Student: The target is a clan AA aspartic protease from Thermoprotei: MGHVRVKAKVCDAQGARCIEAECLVDTGATLSVIPRSLARELGVEVVDRDRVETGAGVVEVDRGVALIEVEGRKTVSNVWISDVTDKVLIGAVTLELAGLKLDPRTGRLEPAQLLLHRLA

The starting minibinder is: SDEELERRYRAAYRRAKRRYRRYRRQIPGDGPTRRQRRILRGMSDFLVFLLDLIERARRRRRRRRRRR

Predicted structure:
């Protein structure tokens, strides 16, 4: 099965500049990825560099902080800034921070089980 | 502003710490899988990163207050 698509609102860390975009869910990616042009448009600042191990070796990528809203769940998340993709990738850490889990059978994001006990 | 950014990072730190602890509790007694270890590392690295961002924002606020 290919990548799962989801609409998300992606903003700078303060929420001052936001866009709504179709993003790809990629739980194989530890952190979410924002293309460089989008990071510049939103004012997502590069605040550090990371070394990321890939199948082809270690690469360096830029790191920033973004505010991401997916399925009505808003979270500040650590992100990689890279042109490895032309779309935003929603990674595993962002989903966990938002309390969401990918159901691979349906291709949908759903609340993690432990979040629901607070509402009962 | 630096004050608002610090406040947002502190809130993010508290949330991320709660999520980290919750995720750890779900790890089976056998220990984490390779994927679970990667996610735990990503979350703990984020916690460390947030503490650094909070301190950077605090230093900027202190400098601004000293300029007269």
């Amino acid at each position: 099965m290919g990548h799962v698509r989801v609409k998300a609102k992606v903003c700078d860390a303060q929420g001052a500049r936001c866009i709504e975009a179709e993003c790809l869910v990629d739980t194989g990616a530890t952190l979410s990825v924002i293309p460089r042009s989008l990071a510049r448009e939103l004012g997502v600042e590069v605040v550090d560099r990371d070394r990321v191990e890939t199948g082809a070796g270690v690469v360096e990528v830029d790191r920033g902080v973004a505010l991401i809203e997916v399925e009505g769940r808003k979270t500040v998340s650590n992100v990689w800034i890279s042109d490895v993709t032309d779309k935003v990738l929603i990674g595993a850490v962002t989903l966990e921070l938002a309390g969401l889990k990918l159901d691979p059978r349906t291709g949908r994001l759903e609340p993690a089980q432990l979040l629901l006990h607070r509402l009962a | 502003s630096d004050e608002e950014l610090e406040r947002r990072y502190r809130a993010a730190y508290r949330r991320a710490k709660r999520r980290y602890r919750r995720y750890r509790r779900q790890i089976p007694g056998d220990g984490p899988t390779r994927r679970q270890r990667r996610i735990l590392r990503g979350m703990s690295d984020f916690l460390v990163f947030l503490l650094d961002l909070i301190e950077r924002a605090r230093r900027r606020r202190r400098r601004r207050r000293r300029r007269r």

Tutor: All structures and effects on binding here are computed predictions, with nothing measured.

Student: What do L5S and R35S do to the binder?

Tutor: They make it a poorer predicted binder. L5 packs against target Q14, which the smaller serine hardly reaches, and position 35 loses a faint contact with target T27. Either loss could contribute.

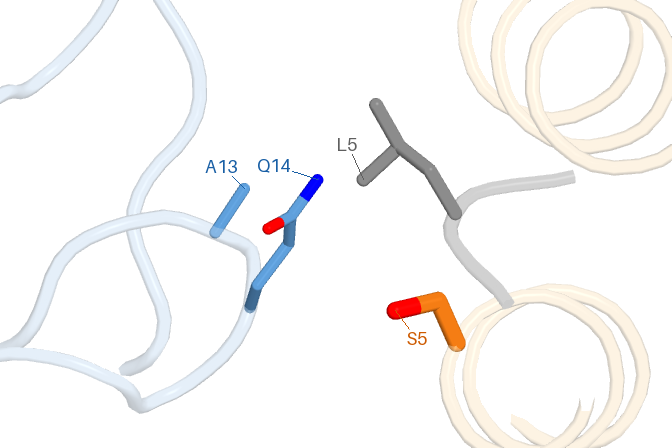
L5S near target A13 and Q14, with the old side chain gray, the new one orange and target residues blue. Only one of the repeated predictions is pictured each time, with dashes for its possible hydrogen bonds; a bond that most other predictions lack is treated as absent in the text.

Student: What about A12R with I39V?

Tutor: This mutant is predicted to bind far more weakly. In the starting design, A12 on the first helix rests on target V76, and I39 on the second rests on target A92. Arginine may fit badly against valine, but the mutant cannot be placed reliably enough to tell.

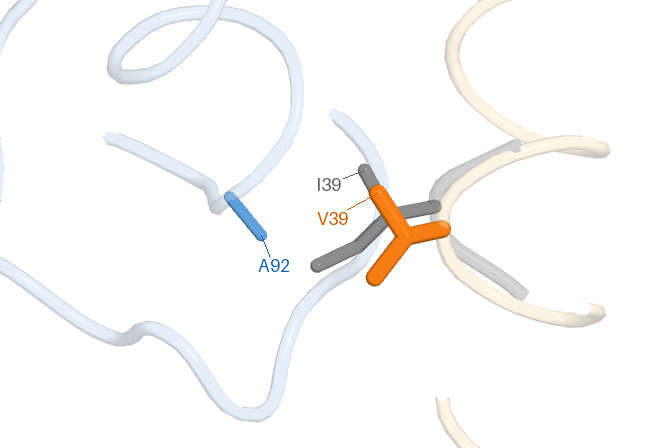
I39V overlaid on the earlier pose, beside target A92.

Student: And A12I, Q26F and R38N?

Tutor: Together they are expected to reduce affinity sharply. I12 still meets target V76, and F26 gains packing against target L116. However, the shorter N38 loses arginine's hydrogen bonds to target T30 and the G28 backbone, which may be part of the cost.

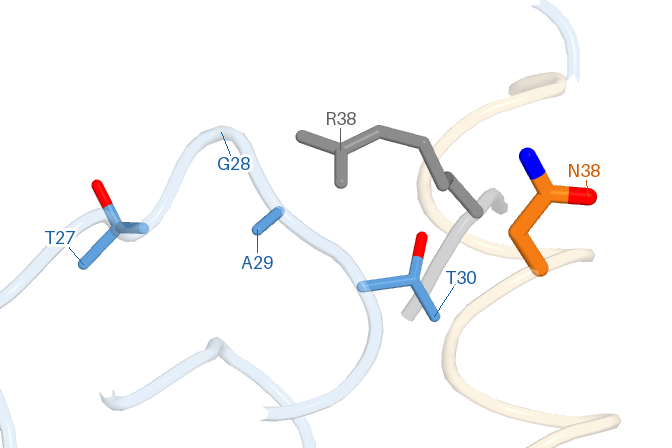
R38N beside target T27, G28, A29 and T30.

Student: How do Y9F and R35Q fare?

Tutor: The mutant is a better predicted binder and becomes the best design so far. Y9 only grazes target A13 and V65, whereas F9 packs against both and V76, so shedding the hydroxyl may suit this nonpolar patch. Q35 turns a faint contact with target T27 into a hydrogen bond to its backbone. Either substitution could supply the gain.

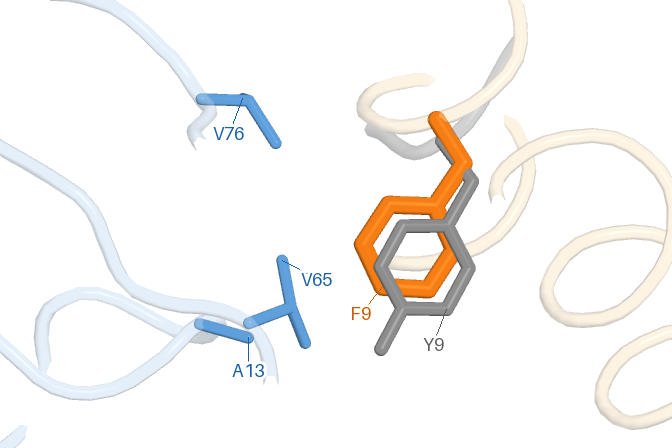
Y9F among target A13, V65 and V76.

Student: Building on that, what do R19A, Y23K and F49L do?

Tutor: They are predicted to be harmless, but bring no gain and are not kept. A19 still touches target L97 without placing a positive charge near target R73, and K23 adds a salt bridge to target E96. L49 retains target V47 but loses the ring's contacts with R63, G64 and N78. Gains and losses may cancel.

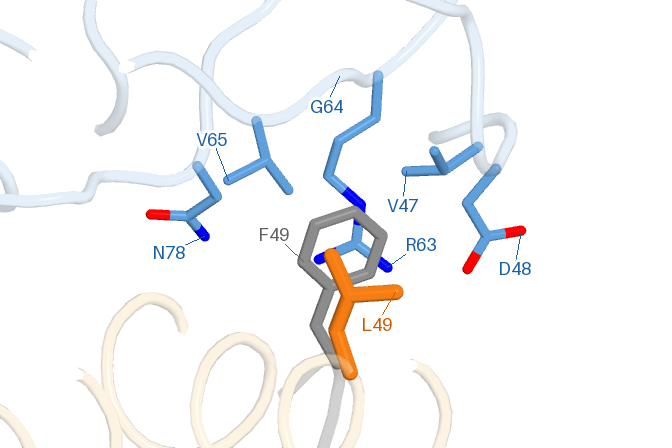
F49L near target V47, R63, G64 and N78.

Student: What happens with R19V, M43E and D45E?

Tutor: This is expected to be a much weaker binder, and its pose shifts. V19 packs against target E96 and L97. E43 trades methionine's packing on target E96 for a hydrogen bond to target N78. Binder E45 pairs with target R63 but also approaches the negative D48. The new polar contacts may not repay the lost packing and added repulsion.

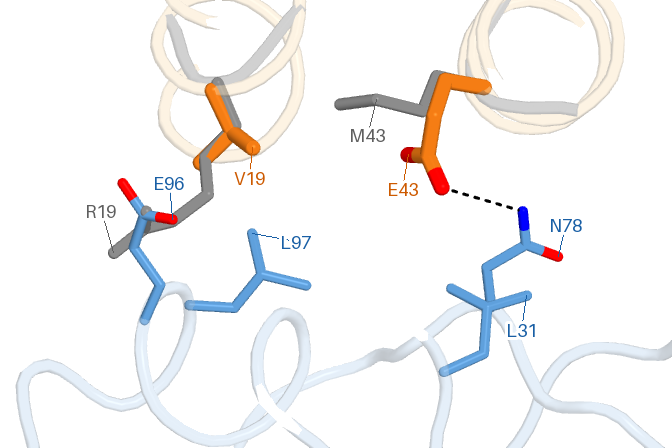
R19V and M43E near target L31, N78, E96 and L97, with the old binder overlaid on the new pose.

Student: And A12M, R38Q and M43V?

Tutor: The combination is predicted to be very harmful. It alters residues that meet target V76, T30 and E96, respectively, and no dependable structure shows what replaces those contacts. Every enlargement of A12 has accompanied a large loss, suggesting limited room, though always alongside other substitutions.

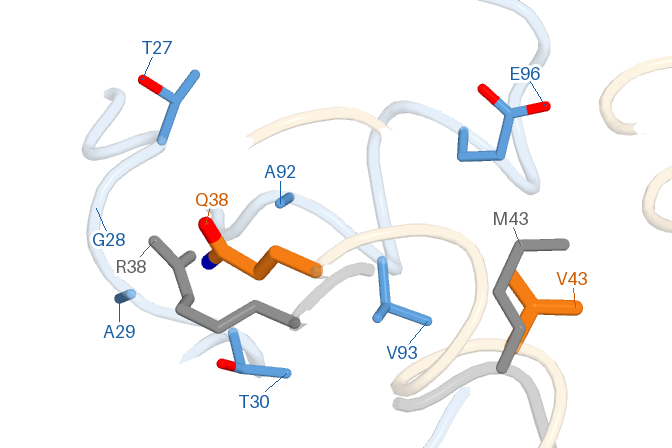
R38Q and M43V with target T30, A92, V93 and E96.

Student: What about R15M, Y23H and R56H?

Tutor: That mutant is a far poorer predicted binder. M15 cannot make arginine's hydrogen bond to the target's L97 backbone, and H56 loses a light touch on target V47. H23 gains a hydrogen bond to target E96, but binder R8 loses one to the target's A13 backbone. Weaker anchoring of the first helix may be responsible.

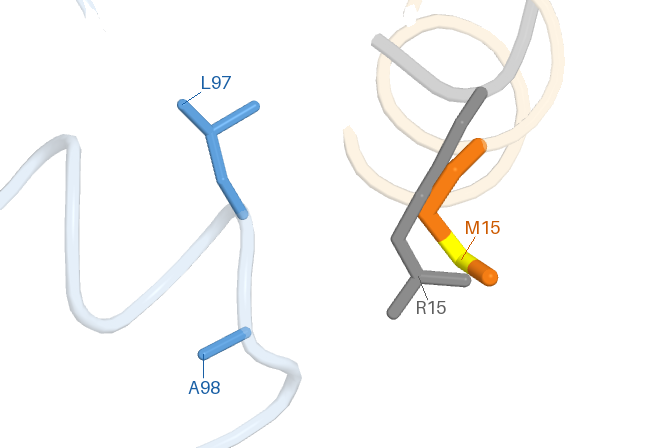
R15M beside target L97 and A98.

Student: How about R19K, Y23R and L53W?

Tutor: These are expected to reduce affinity greatly. R19 lies against target L97, Y23 against target E96, and L53 against target V47 and V65. Tryptophan could be too bulky there, but the mutant's placement is too uncertain for contacts to explain the result.

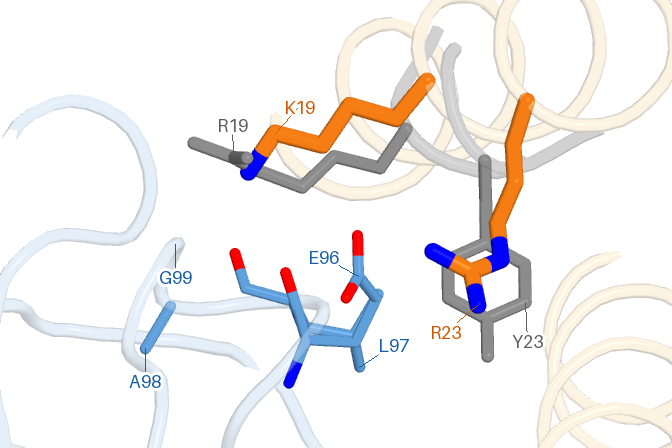
R19K and Y23R overlaid on the earlier pose, near target E96, L97, A98 and G99.

Student: What do I39E and F46L do?

Tutor: The mutant is predicted to bind much more weakly, with no trustworthy pose. I39E puts a charge where isoleucine meets target A92, while F46L removes a ring spanning target V76, S77, N78 and L97. Either could disturb the packing.

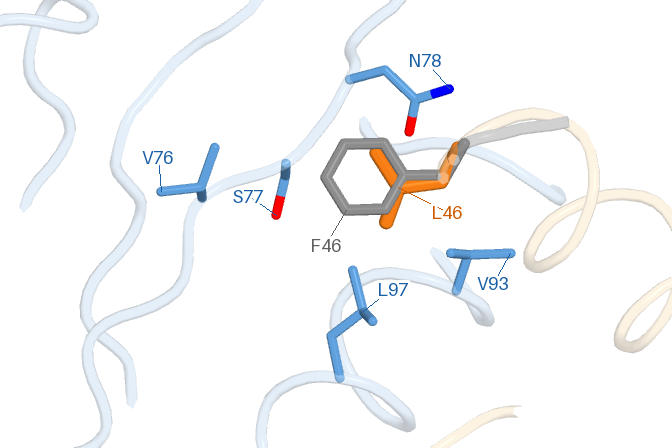
F46L overlaid on the earlier pose, near target V76, S77, N78 and L97.

Student: And I39D, D45W and R56Y?

Tutor: They are predicted to be strongly harmful. D45 and R56 only brush target R63 and V47, respectively, whereas I39 packs against target A92. Charge at position 39 is again a suspect, although the new contacts are unknown and the added rings could also matter.

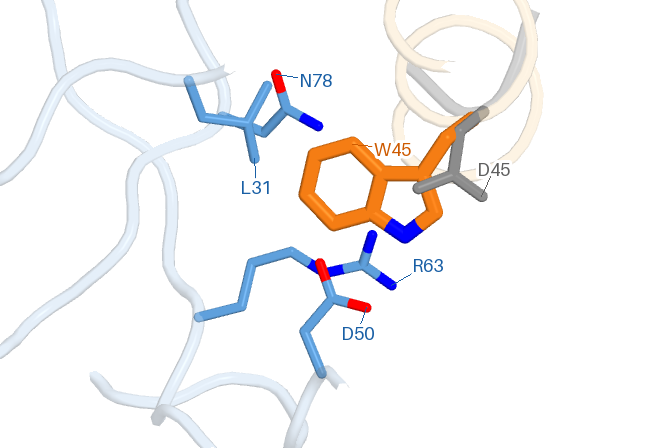
D45W overlaid on the earlier pose, near target L31, D50, R63 and N78.

Student: What about R8H with I39E?

Tutor: This too is expected to be a far weaker binder, and its position on the target is unresolved. R8 donates hydrogen bonds to the target backbone at A13 and Q14, so replacing it could be costly. Still, the recurring feature is an acid replacing the isoleucine beside target A92.

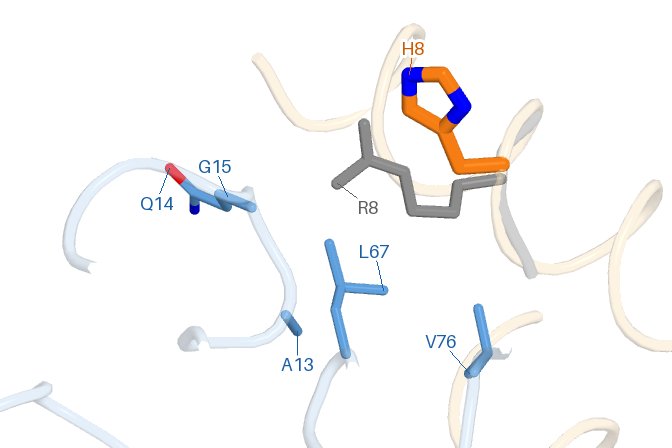
R8H overlaid on the earlier pose, near target A13, Q14, L67 and V76.

Student: And R8H with F49L and L53F?

Tutor: This mutant is predicted to bind more tightly and becomes the best design so far. H8 keeps the hydrogen bond to target A13 and packs against Q14. L49 retains only target V47, while F53 puts a larger side chain on target V47 and V65. Elsewhere, binder G42 gains a backbone hydrogen bond to target N78, and binder R56 a salt bridge to target E45. Moving the ring one helical turn may seat the helix better, though no substitution is isolated.

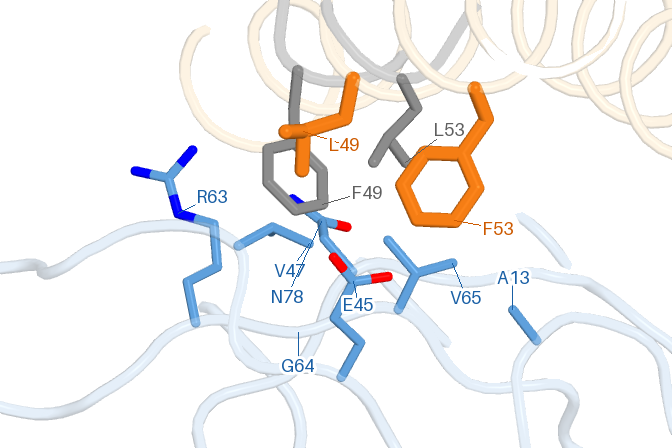
F49L and L53F near target E45, V47, V65 and N78.

Student: From that design, what do Q26R, G42A and F46L do?

Tutor: They are expected to leave affinity about the same and are not carried forward. R26 swaps a faint contact with target L116 for a salt bridge to E96, and A42 keeps the backbone bond to target N78. L46 loses target V65 and V76 but holds S77, N78 and L97.

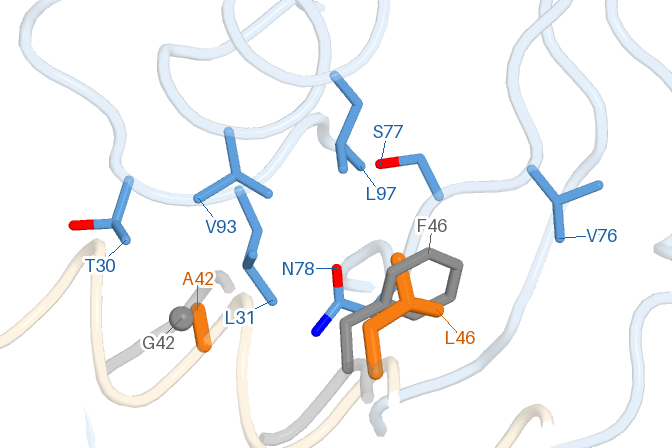
F46L and G42A near target V76, S77, N78 and L97.

Student: What if Y23A accompanies Q26R and G42A?

Tutor: That is a comparable predicted binder, so the best design so far stands. Even alanine at position 23 touches target E96, R26 again pairs with that glutamate, and A42 still bonds to target N78. The tyrosine ring seems dispensable in this combination.

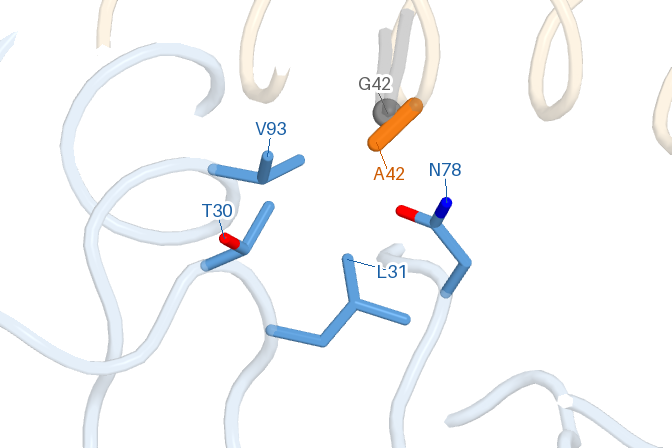
G42A among target T30, L31, N78 and V93.

Student: How do R19A and I39E fare?

Tutor: The pair is predicted to be severely harmful. The old residues contact target L97 and A92, respectively, and the new ones cannot be located with confidence. Since R19A, F46L and R8H are each tolerated in other combinations, their shared partner I39E is the likely cause.

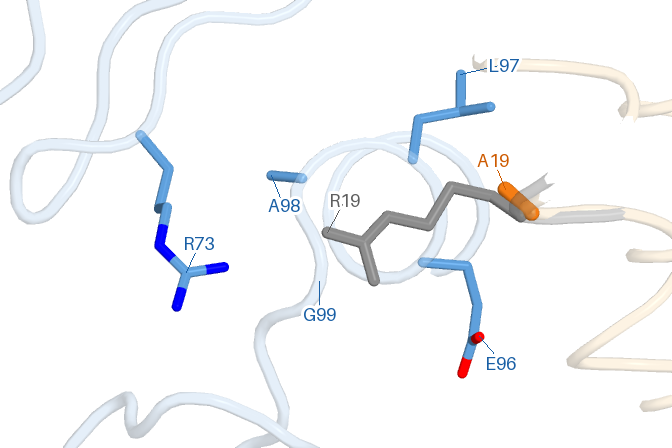
R19A overlaid on the earlier pose, near target R73, E96 and L97.

Student: What about H8F, R38S and F53V?

Tutor: The mutant is predicted to bind more weakly. F8 packs against target V76 but gives up the hydrogen bond to A13, and the small V53 no longer holds target V47 and V65. Position 38 only skims target T30 either way. Salt bridges to target R63 and E45 also disappear, so several losses may contribute.

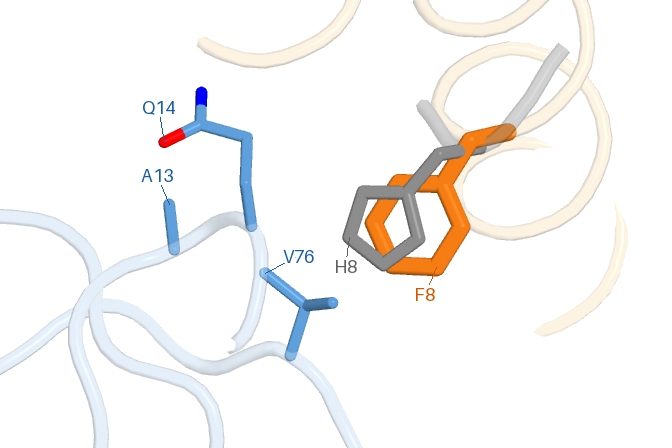
H8F near target A13, Q14 and V76.

Student: And just Q26R with F46L?

Tutor: They are predicted to be harmless, without a gain, and are not kept. R26 forms its salt bridge to target E96, while L46 again loses target V65 and V76. Leucine may suffice here, or the bridge may compensate for it.

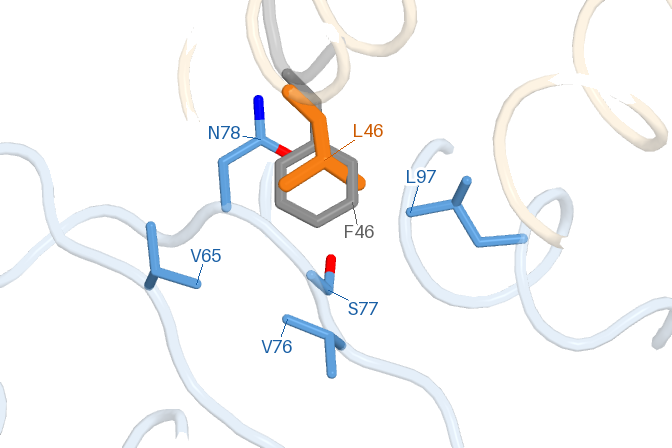
F46L among target V65, V76, S77, N78 and L97.

Student: Which design is best overall?

Tutor: The one carrying R8H, Y9F, R35Q, F49L and L53F. It is a far better predicted binder than the start, with a confidently modelled interface: SDEELERHFRAAYRRAKRRYRRYRRQIPGDGPTRQQRRILRGMSDFLVLLLDFIERARRRRRRRRRRR

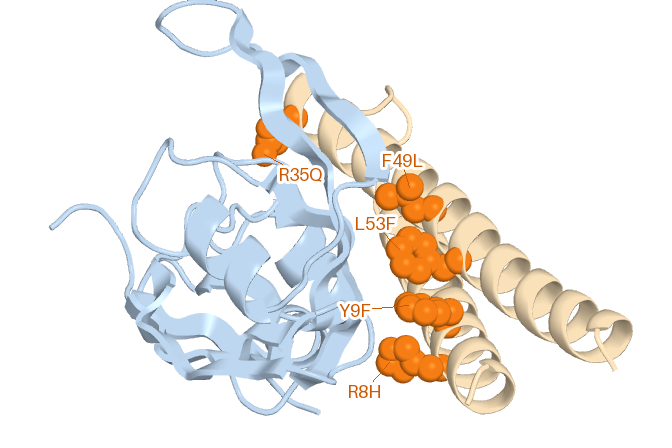
The final complex, with the target pale blue, the binder pale orange and side chains that differ from the start as orange spheres.

Student: So what does this target want from a binder?

Tutor: The predictions favor nonpolar packing from both helices. On the first, F9 meets target A13 and the small A12 meets target V76. On the second, I39 sits on target A92, M43 on target V93 and E96, and F46 across target V65, V76 to N78, and L97. L49 and F53 cover the target's V47 and V65 patch.

Around this packing, they favor hydrogen bonds from H8 and Q35 to the target backbone at A13 and T27, and between the G42 backbone and target N78. Binder D45 and R56 add salt bridges to target R63 and E45. Binder positions 19, 23, 26, 42 and 46 accept changes in some combinations.

The predictions argue most clearly against an acid at binder position 39. More tentatively, because those substitutions never come alone, they disfavor enlarging A12, replacing M43, shrinking F53 or removing the hydrogen bond donor at position 8.